Designing a minibinder against bacterial GDP-mannose pyrophosphatase

The target is a bacterial GDP-mannose pyrophosphatase, with this sequence: MKKEDKPWKTLSKQTIYENPWIRIEHHEVINPSNKEGIYGLVHFKNVAVSVFPLDDDGNTYLVGQYRYTLDTYSWELPEGGCLIQENEIPLKAAKRELEEETGLKALEWHELGSCFLSNSVTDERAFMYLAKNLQQGAAAPEETESLVIKKLPVKQVFDMVDRGEIQDALSIITILKVKALIS

The starting binder is a 70-residue helical protein: SLSREEQKALAKAKLARFVELAEAGSPDLALQAEAGRLVDQLSRMAGKGYMTEAQKRRFRRVYKNAFRMR

The predicted pose of the binder on its target:
Amino acid sequence: MKKEDKPWKTLSKQTIYENPWIRIEHHEVINPSNKEGIYGLVHFKNVAVSVFPLDDDGNTYLVGQYRYTLDTYSWELPEGGCLIQENEIPLKAAKRELEEETGLKALEWHELGSCFLSNSVTDERAFMYLAKNLQQGAAAPEETESLVIKKLPVKQVFDMVDRGEIQDALSIITILKVKALIS
Amino acid sequence: SLSREEQKALAKAKLARFVELAEAGSPDLALQAEAGRLVDQLSRMAGKGYMTEAQKRRFRRVYKNAFRMR
């Protein structure tokens, strides 16, 4: 399908809200049924990264933090991001975020792919990594990050996903991709 | 159109403004929108080679510290 054959036509765009992380837009459109309509969307200025650190003993690391949007604590893999239009590739951001959140470096990195986290409402994209041959990094975690770190066997993490104790979609997807690789 | 040196000078000024807004932490909606536009502009300028590695590191650190990351 050529670009000019796409089934949506944008008639107008209006920014409704903007901050350093997101821009919310209201569009007037012609939809695929050739009717006038609207589309509200959230543009993310960064992409997400997720890292599954795996040591030689079969352990991994989870990060616990309070999630303001959910009003609850959430157990997640180490996660972070990089700005879309900066020349930093997602792997470089993944390495930086692993060390900043956990103090770990890794000598071996495997790309697990990418995904869109909620593609009907937002363009947020995430890149997923498996990090092996873990090393204690030279840098301490930044003092402005307040995270709880939990080291545990990968089987327990797999069980936590099965029991619904990890509910962050990016963490779930990354964990299940690793489970498929090492099973 | 601006020269490469003018683009680098502009990037430096925009970074200084972004840092000022981030450190002030104002809840004002117009200031938050300005900071958001600066994020887009600085990210684009970084991608085009108008920022040094030190400036890019400062941009990322200030950005991360000013708002909760995912």
């Amino acid at each position: 399908m050529k670009k000019e054959d796409k089934p949506w036509k944008t008639l107008s765009k209006q920014t409704i809200y903007e901050n350093p992380w997101i821009r919310i837009e209201h569009h007037e459109v012609i939809n695929p049924s050739n009717k006038e309509g609207i589309y509200g969307l959230v543009h993310f200025k960064n992409v997400a990264v997720s890292v599954f650190p795996l040591d030689d003993d079969g352990n991994t690391y989870l990060v616990g933090q309070y999630r303001y949007t959910l009003d609850t604590y959430s157990w997640e893999l180490p996660e972070g991001g990089c700005l879309i239009q900066e020349n930093e590739i997602p792997l470089k951001a993944a390495k930086r975020e692993l060390e900043e959140e956990t103090g770990l470096k890794a000598l071996e990195w495997h790309e697990l792919g990418s995904c869109f986290l909620s593609n009907s409402v937002t363009d947020e994209r995430a890149f997923m990594y498996l990090a092996k041959n873990l090393q204690q990094g030279a840098a301490a975690p930044e003092e402005t990050e307040s995270l709880v770190i939990k080291k545990l066997p990968v089987k327990q993490v797999f069980d936590m996903v099965d029991r619904g104790e990890i509910q962050d979609a990016l963490s779930i997807i990354t964990i299940l991709k690793v489970k498929a690789l090492i099973s | 159109s601006l020269s490469r040196e003018e683009q680098k000078a502009l990037a430096k000024a925009k970074l200084a403004r972004f840092v000022e807004l981030a450190e002030a932490g104002s809840p004002d909606l117009a200031l938050q929108a300005e900071a958001g536009r600066l994020v887009d502009q600085l990210s684009r300028m970084a991608g085009k080679g108008y920022m040094t590695e030190a400036q890019k590191r400062r941009f990322r650190r200030v950005y991360k510290n000013a708002f909760r990351m995912r």

The site includes a target loop bearing P20 and W21, a stretch around L83, Q85 and E86, and an acidic region containing E79, E124 and D168. The binder meets it mainly with its second and third helices and its C-terminal tail. All structures and binding effects here come from computation, and none has been measured. Each step changes the current lead, the best design so far, and every substitution is in the binder.

What happens when G36->Q is combined with R70->E? G36, in the second helix, hydrogen bonds through its backbone to target K45, while the terminal R70 forms salt bridges with target E79, E124 and D168. The pair is predicted to be strongly deleterious, and no reliable bound structure emerges. Glutamate probably faces repulsion among those acids, though glutamine could also crowd position 36.

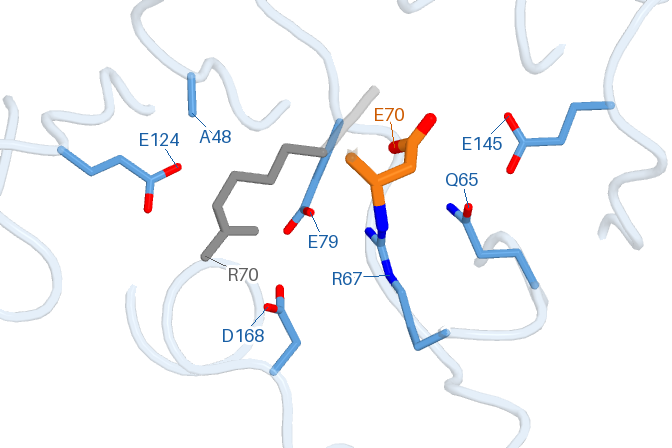
R70->E beside target E79, E124 and D168, with the old side chain gray, the new one orange and target residues blue. Only one of the repeated predictions is pictured each time, with dashes for its possible hydrogen bonds; the description keeps to bonds found in a majority of the models.

How does G36->W fare with R68->I? G36 lies against target K45, and the tail residue R68 has no lasting target contact. This variant is predicted to bind far worse, and the model cannot place it with confidence. A likely explanation is that the helix sits too close to the target for a bulky ring at 36, but the isoleucine may contribute.

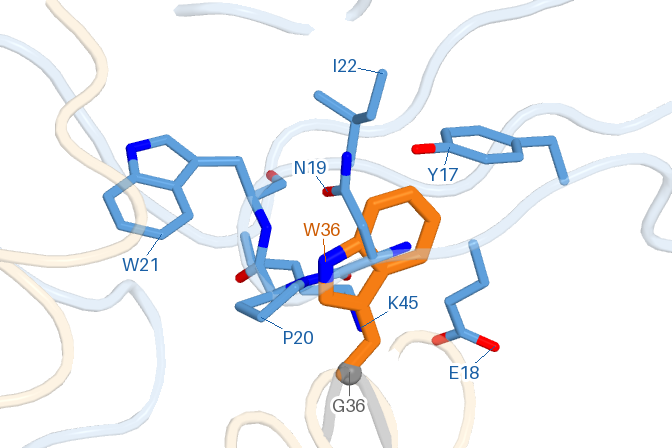
G36->W, overlaid on the earlier pose, near target N19, P20 and K45.

What does S43->A do? S43, in the second helix, rests against target Q85. The substitution is predicted to be beneficial and enters the current lead. Alanine contacts target L83 and E86 as well as Q85, and binder Q32 reaches target N19, although binder Y63 loses its hydrogen bonds. A small, nonpolar, helix-favoring side chain seems to suit this spot.

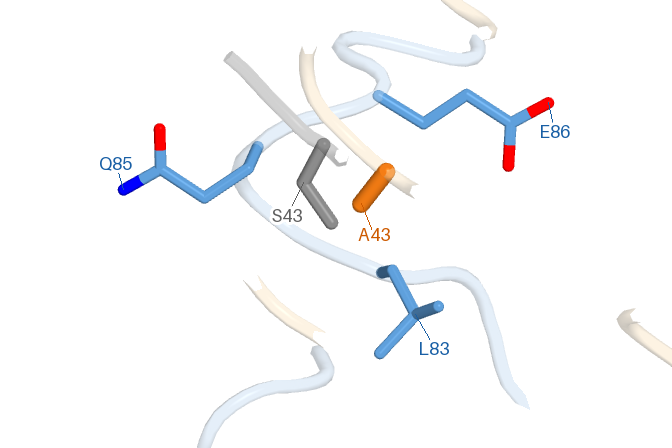
S43->A with target L83, Q85 and E86.

What follows from the charge reversals D40->K and K56->D? D40, in the second helix, forms salt bridges with target R23 and K45 despite the nearby E18. K56, in the third helix, only grazes target E86. Together they are predicted to be strongly deleterious, leaving the bound arrangement uncertain. Each places a charge near others of the same sign, and the lost bridges at 40 are plausibly the greater cost.

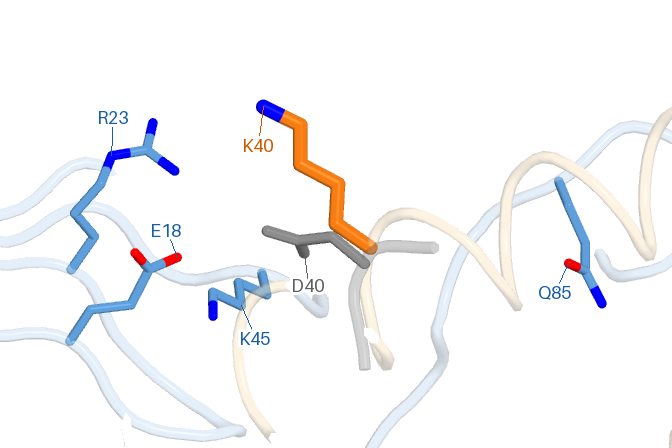
D40->K among target E18, R23 and K45.

How do L29->Y and Y63->F affect the interface? L29, in the second helix, touches target Y17, and Y63, in the third, lies against target P20, W21 and L83. The design is predicted to bind worse. Both new residues keep the same partners, so the contacts do not explain the decline.

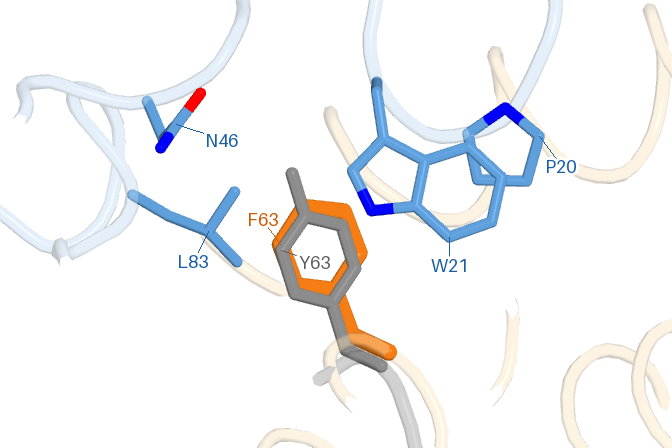
Y63->F with target P20, W21, N46 and L83.

What is the effect of F18->S? F18 extends from the first helix to target P20. The change is predicted to be deleterious. Serine makes no stable contact, and binder Y63 also loses touch with target W21 and L83. The phenylalanine probably both covers the proline and supports neighboring binder side chains.

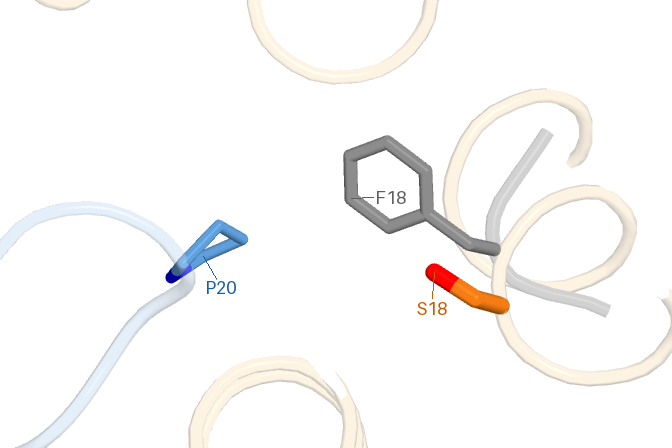
F18->S near target P20.

What comes of V39->F together with Y63->W? V39, in the second helix, contacts target P20, K45 and L83, sharing P20 and L83 with Y63. The prediction is for worse binding. F39 keeps the valine's partners, and W63 adds contact with target N46 and a hydrogen bond to the P20 backbone. However, binder A43 loses target L83 and E86, and Q32 loses N19. Enlarging both residues may overfill their shared space and shift the second helix.

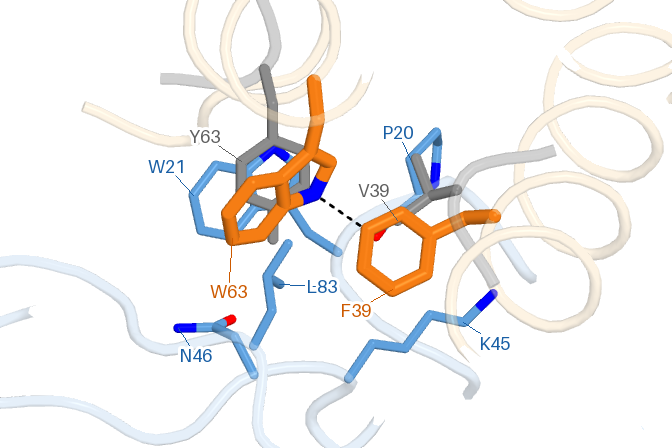
V39->F and Y63->W with target P20, W21, K45, N46 and L83.

And if Y63->W is paired with A22->M? A22, in the first helix, has no consistent target contact, while Y63 touches target P20, W21 and L83. This combination is predicted to bind better, and both substitutions are carried forward. M22 reaches target P20 and W21, and W63 again adds N46 and the P20 hydrogen bond, plus a backbone hydrogen bond to W21. Fuller nonpolar cover of this loop is the likely benefit, though neither change is tested alone. The contrast with the previous step suggests that F39 was the difficulty there.

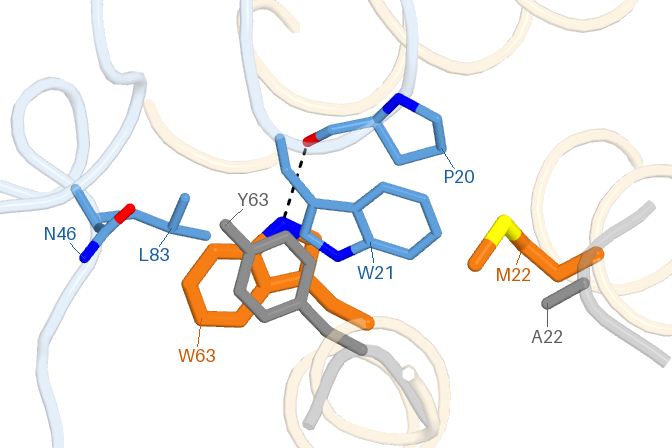
A22->M and Y63->W with target P20, W21, N46 and L83.

Where does D40->E take the design? D40 pairs with the positive charges of target R23 and K45. The substitution is predicted to be neutral, and the current lead keeps D40. Glutamate retains the R23 salt bridge but loses the one to K45, and binder V39 also loses contact with K45. Negative charge seems to matter more here than exact length.

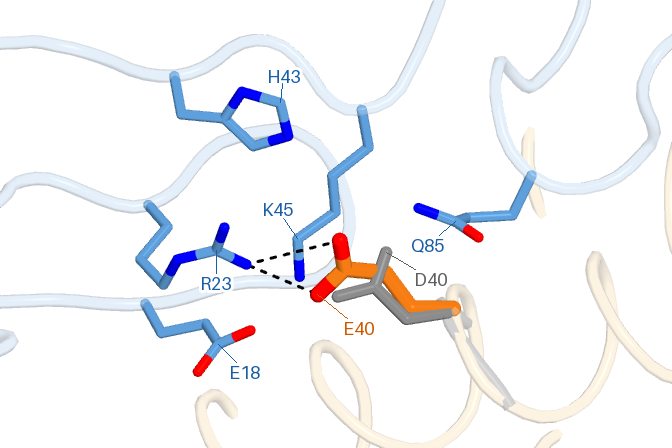
D40->E with target E18, R23 and K45.

How does the tail respond to A66->G and F67->Q? A66 lies against target W21, and F67 has no persistent contact in the current lead. The pair is predicted to be beneficial, and both are kept. G66 only brushes W21, but Q67 now rests on that ring and hydrogen bonds to target N19, while binder R70 gains close contact with target E124. Glycine's flexibility may let the tail settle, or glutamine may simply fit better than phenylalanine.

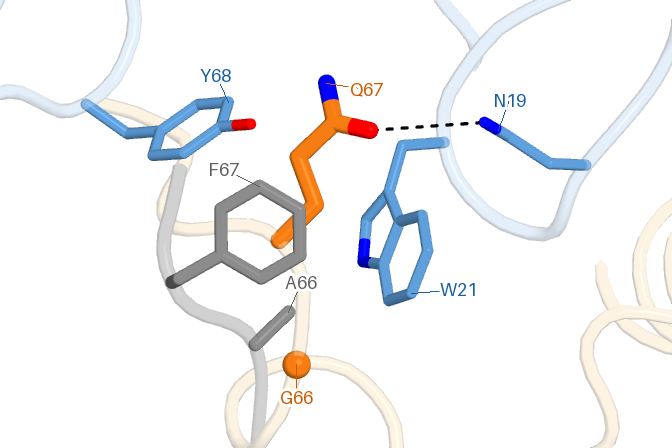
A66->G and F67->Q with target N19 and W21.

What results from F59->H with R70->H? F59, in the third helix, contacts target L83. R70 nestles against target A48, L117 and L170 while bridging to E79, E124 and D168. Binding is predicted to be far worse. H59 scarcely reaches L83, and H70 hydrogen bonds to E79 and E124 but forms no salt bridges. Histidine, shorter and mostly uncharged, probably cannot satisfy this acidic pocket, and the thinner contact at 59 may add to the loss.

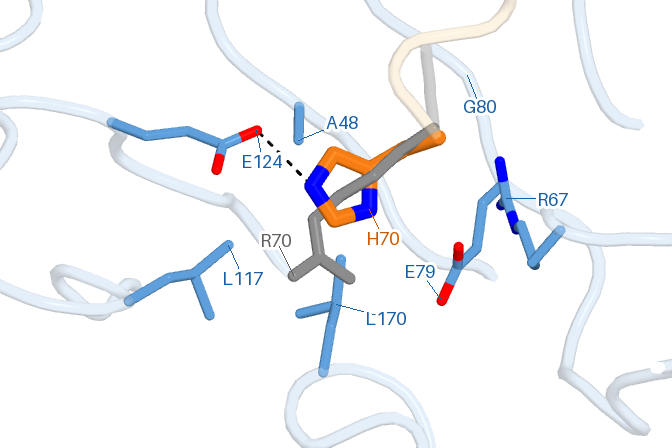
R70->H with target A48, E79, L117, E124 and L170.

What does A43->D bring? A43 sits against target L83, Q85 and E86. The variant is predicted to bind worse. Aspartate hydrogen bonds to the backbone of target I84 and Q85, but binder V39 loses L83, and binder D40 and R44 lose close contact with Q85. The new bonds apparently do not repay the cost of confining a charge near target E86 and disturbing the neighbors.

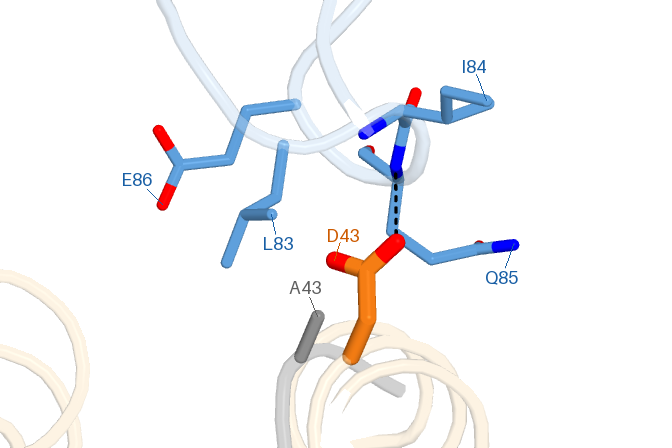
A43->D with target L83, I84, Q85 and E86.

How do A33->L and R68->H perform together? A33, in the second helix, shares a backbone hydrogen bond with target E18. In the current lead, R68 hydrogen bonds to target Q65 and forms salt bridges with E101 and E145. These substitutions are predicted to be strongly deleterious. L33 touches E18 without the backbone bond, and H68 holds no lasting contact. Either loss could matter, since leucine may push the backbones apart and histidine lacks arginine's reach and dependable charge.

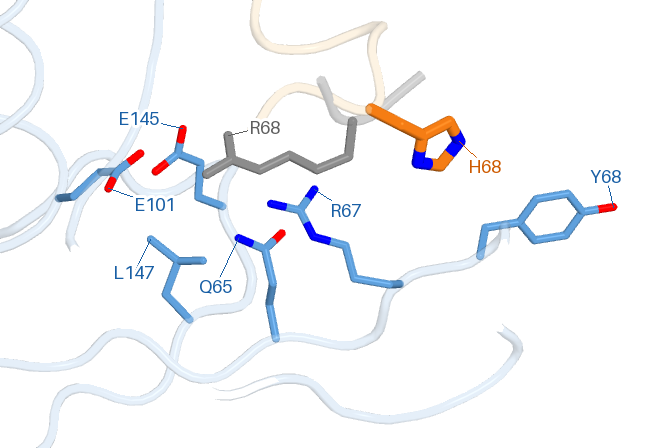
R68->H with target Q65, E101 and E145.

What about R44->K alongside Q67->M? Binder R44, in the second helix, hydrogen bonds to target Q85, and Q67 engages target N19 and W21. The predicted effect is deleterious. K44 only skims Q85 and E86, and M67 keeps W21 but not N19. Binder K64 also loses its salt bridge to target E145. Both positions give up a hydrogen bond, so this step cannot apportion the cost.

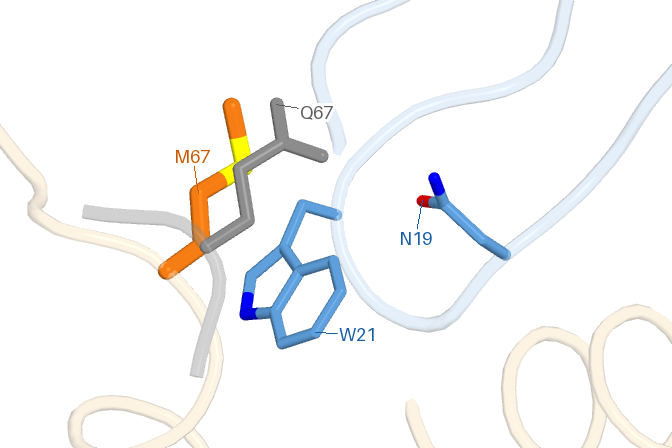
Q67->M with target N19 and W21.

What does Q67->I do by itself? Q67 hydrogen bonds to target N19 and leans on W21. The change is predicted to be neutral, so Q67 stays. Isoleucine keeps only the W21 contact, while contacts elsewhere are both gained and lost. The N19 bond therefore looks dispensable, which hints that R44->K was the costlier change in the previous step.

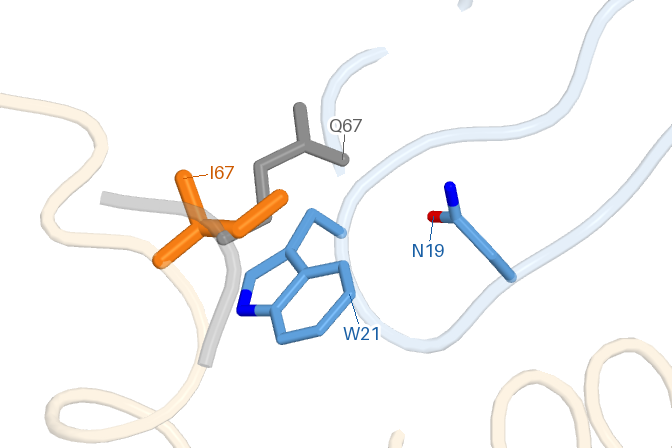
Q67->I with target N19 and W21.

What is the outcome of Q67->W with M69->R? Q67 contacts target N19 and W21, while M69 lies against target W21 and F44 and makes a backbone hydrogen bond to target R67. The design is predicted to bind worse. W67 still touches W21, but R69 keeps only the backbone bond, and binder R68 loses its hydrogen bond to target Q65. Arginine is probably a poor match for an aromatic patch close to another arginine, though the bulk of W67 may also disturb the tail.

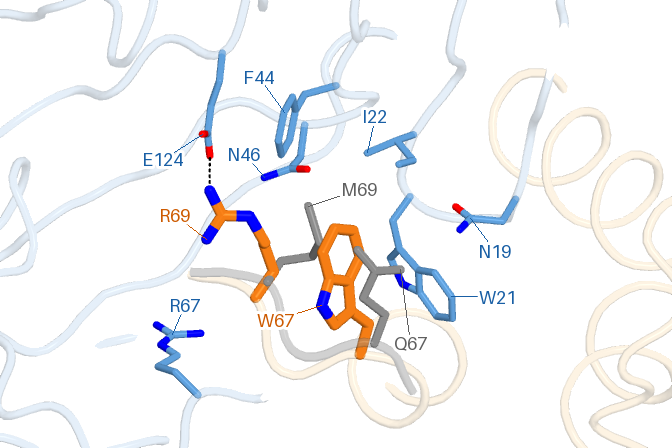
Q67->W and M69->R with target N19, W21, F44 and R67.

The best design overall carries A22->M, S43->A, Y63->W, A66->G and F67->Q. It is predicted to bind far better than the starting binder, with a confidently modelled interface. Its sequence is: SLSREEQKALAKAKLARFVELMEAGSPDLALQAEAGRLVDQLARMAGKGYMTEAQKRRFRRVWKNGQRMR

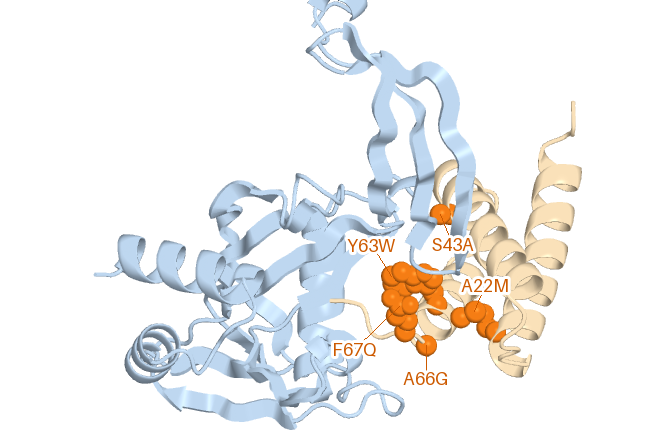
The final complex, with the target pale blue, the binder pale orange and side chains that differ from the start as orange spheres.

The predictions favor a binder that covers target P20, W21 and L83 with nonpolar side chains, using F18, M22, V39, F59 and W63, with M69 against target W21 and F44. They also favor arginines at binder positions 68 and 70, reaching target E101 and E145 and the pocket of E79, E124 and D168. Along the second helix, the preferred pattern is small residues at 33 and 36, alanine at 43, an acid at 40 facing target R23 and K45, and arginine at 44 beside target Q85. After G66, position 67 accepts glutamine or isoleucine against target W21.

The predictions argue against serine at 18 and aspartate at 43. With less certainty, because these substitutions came in pairs, they also disfavor bulk at 33, 36 and 39, positive charge at 40 or 69, and loss of the tail arginines.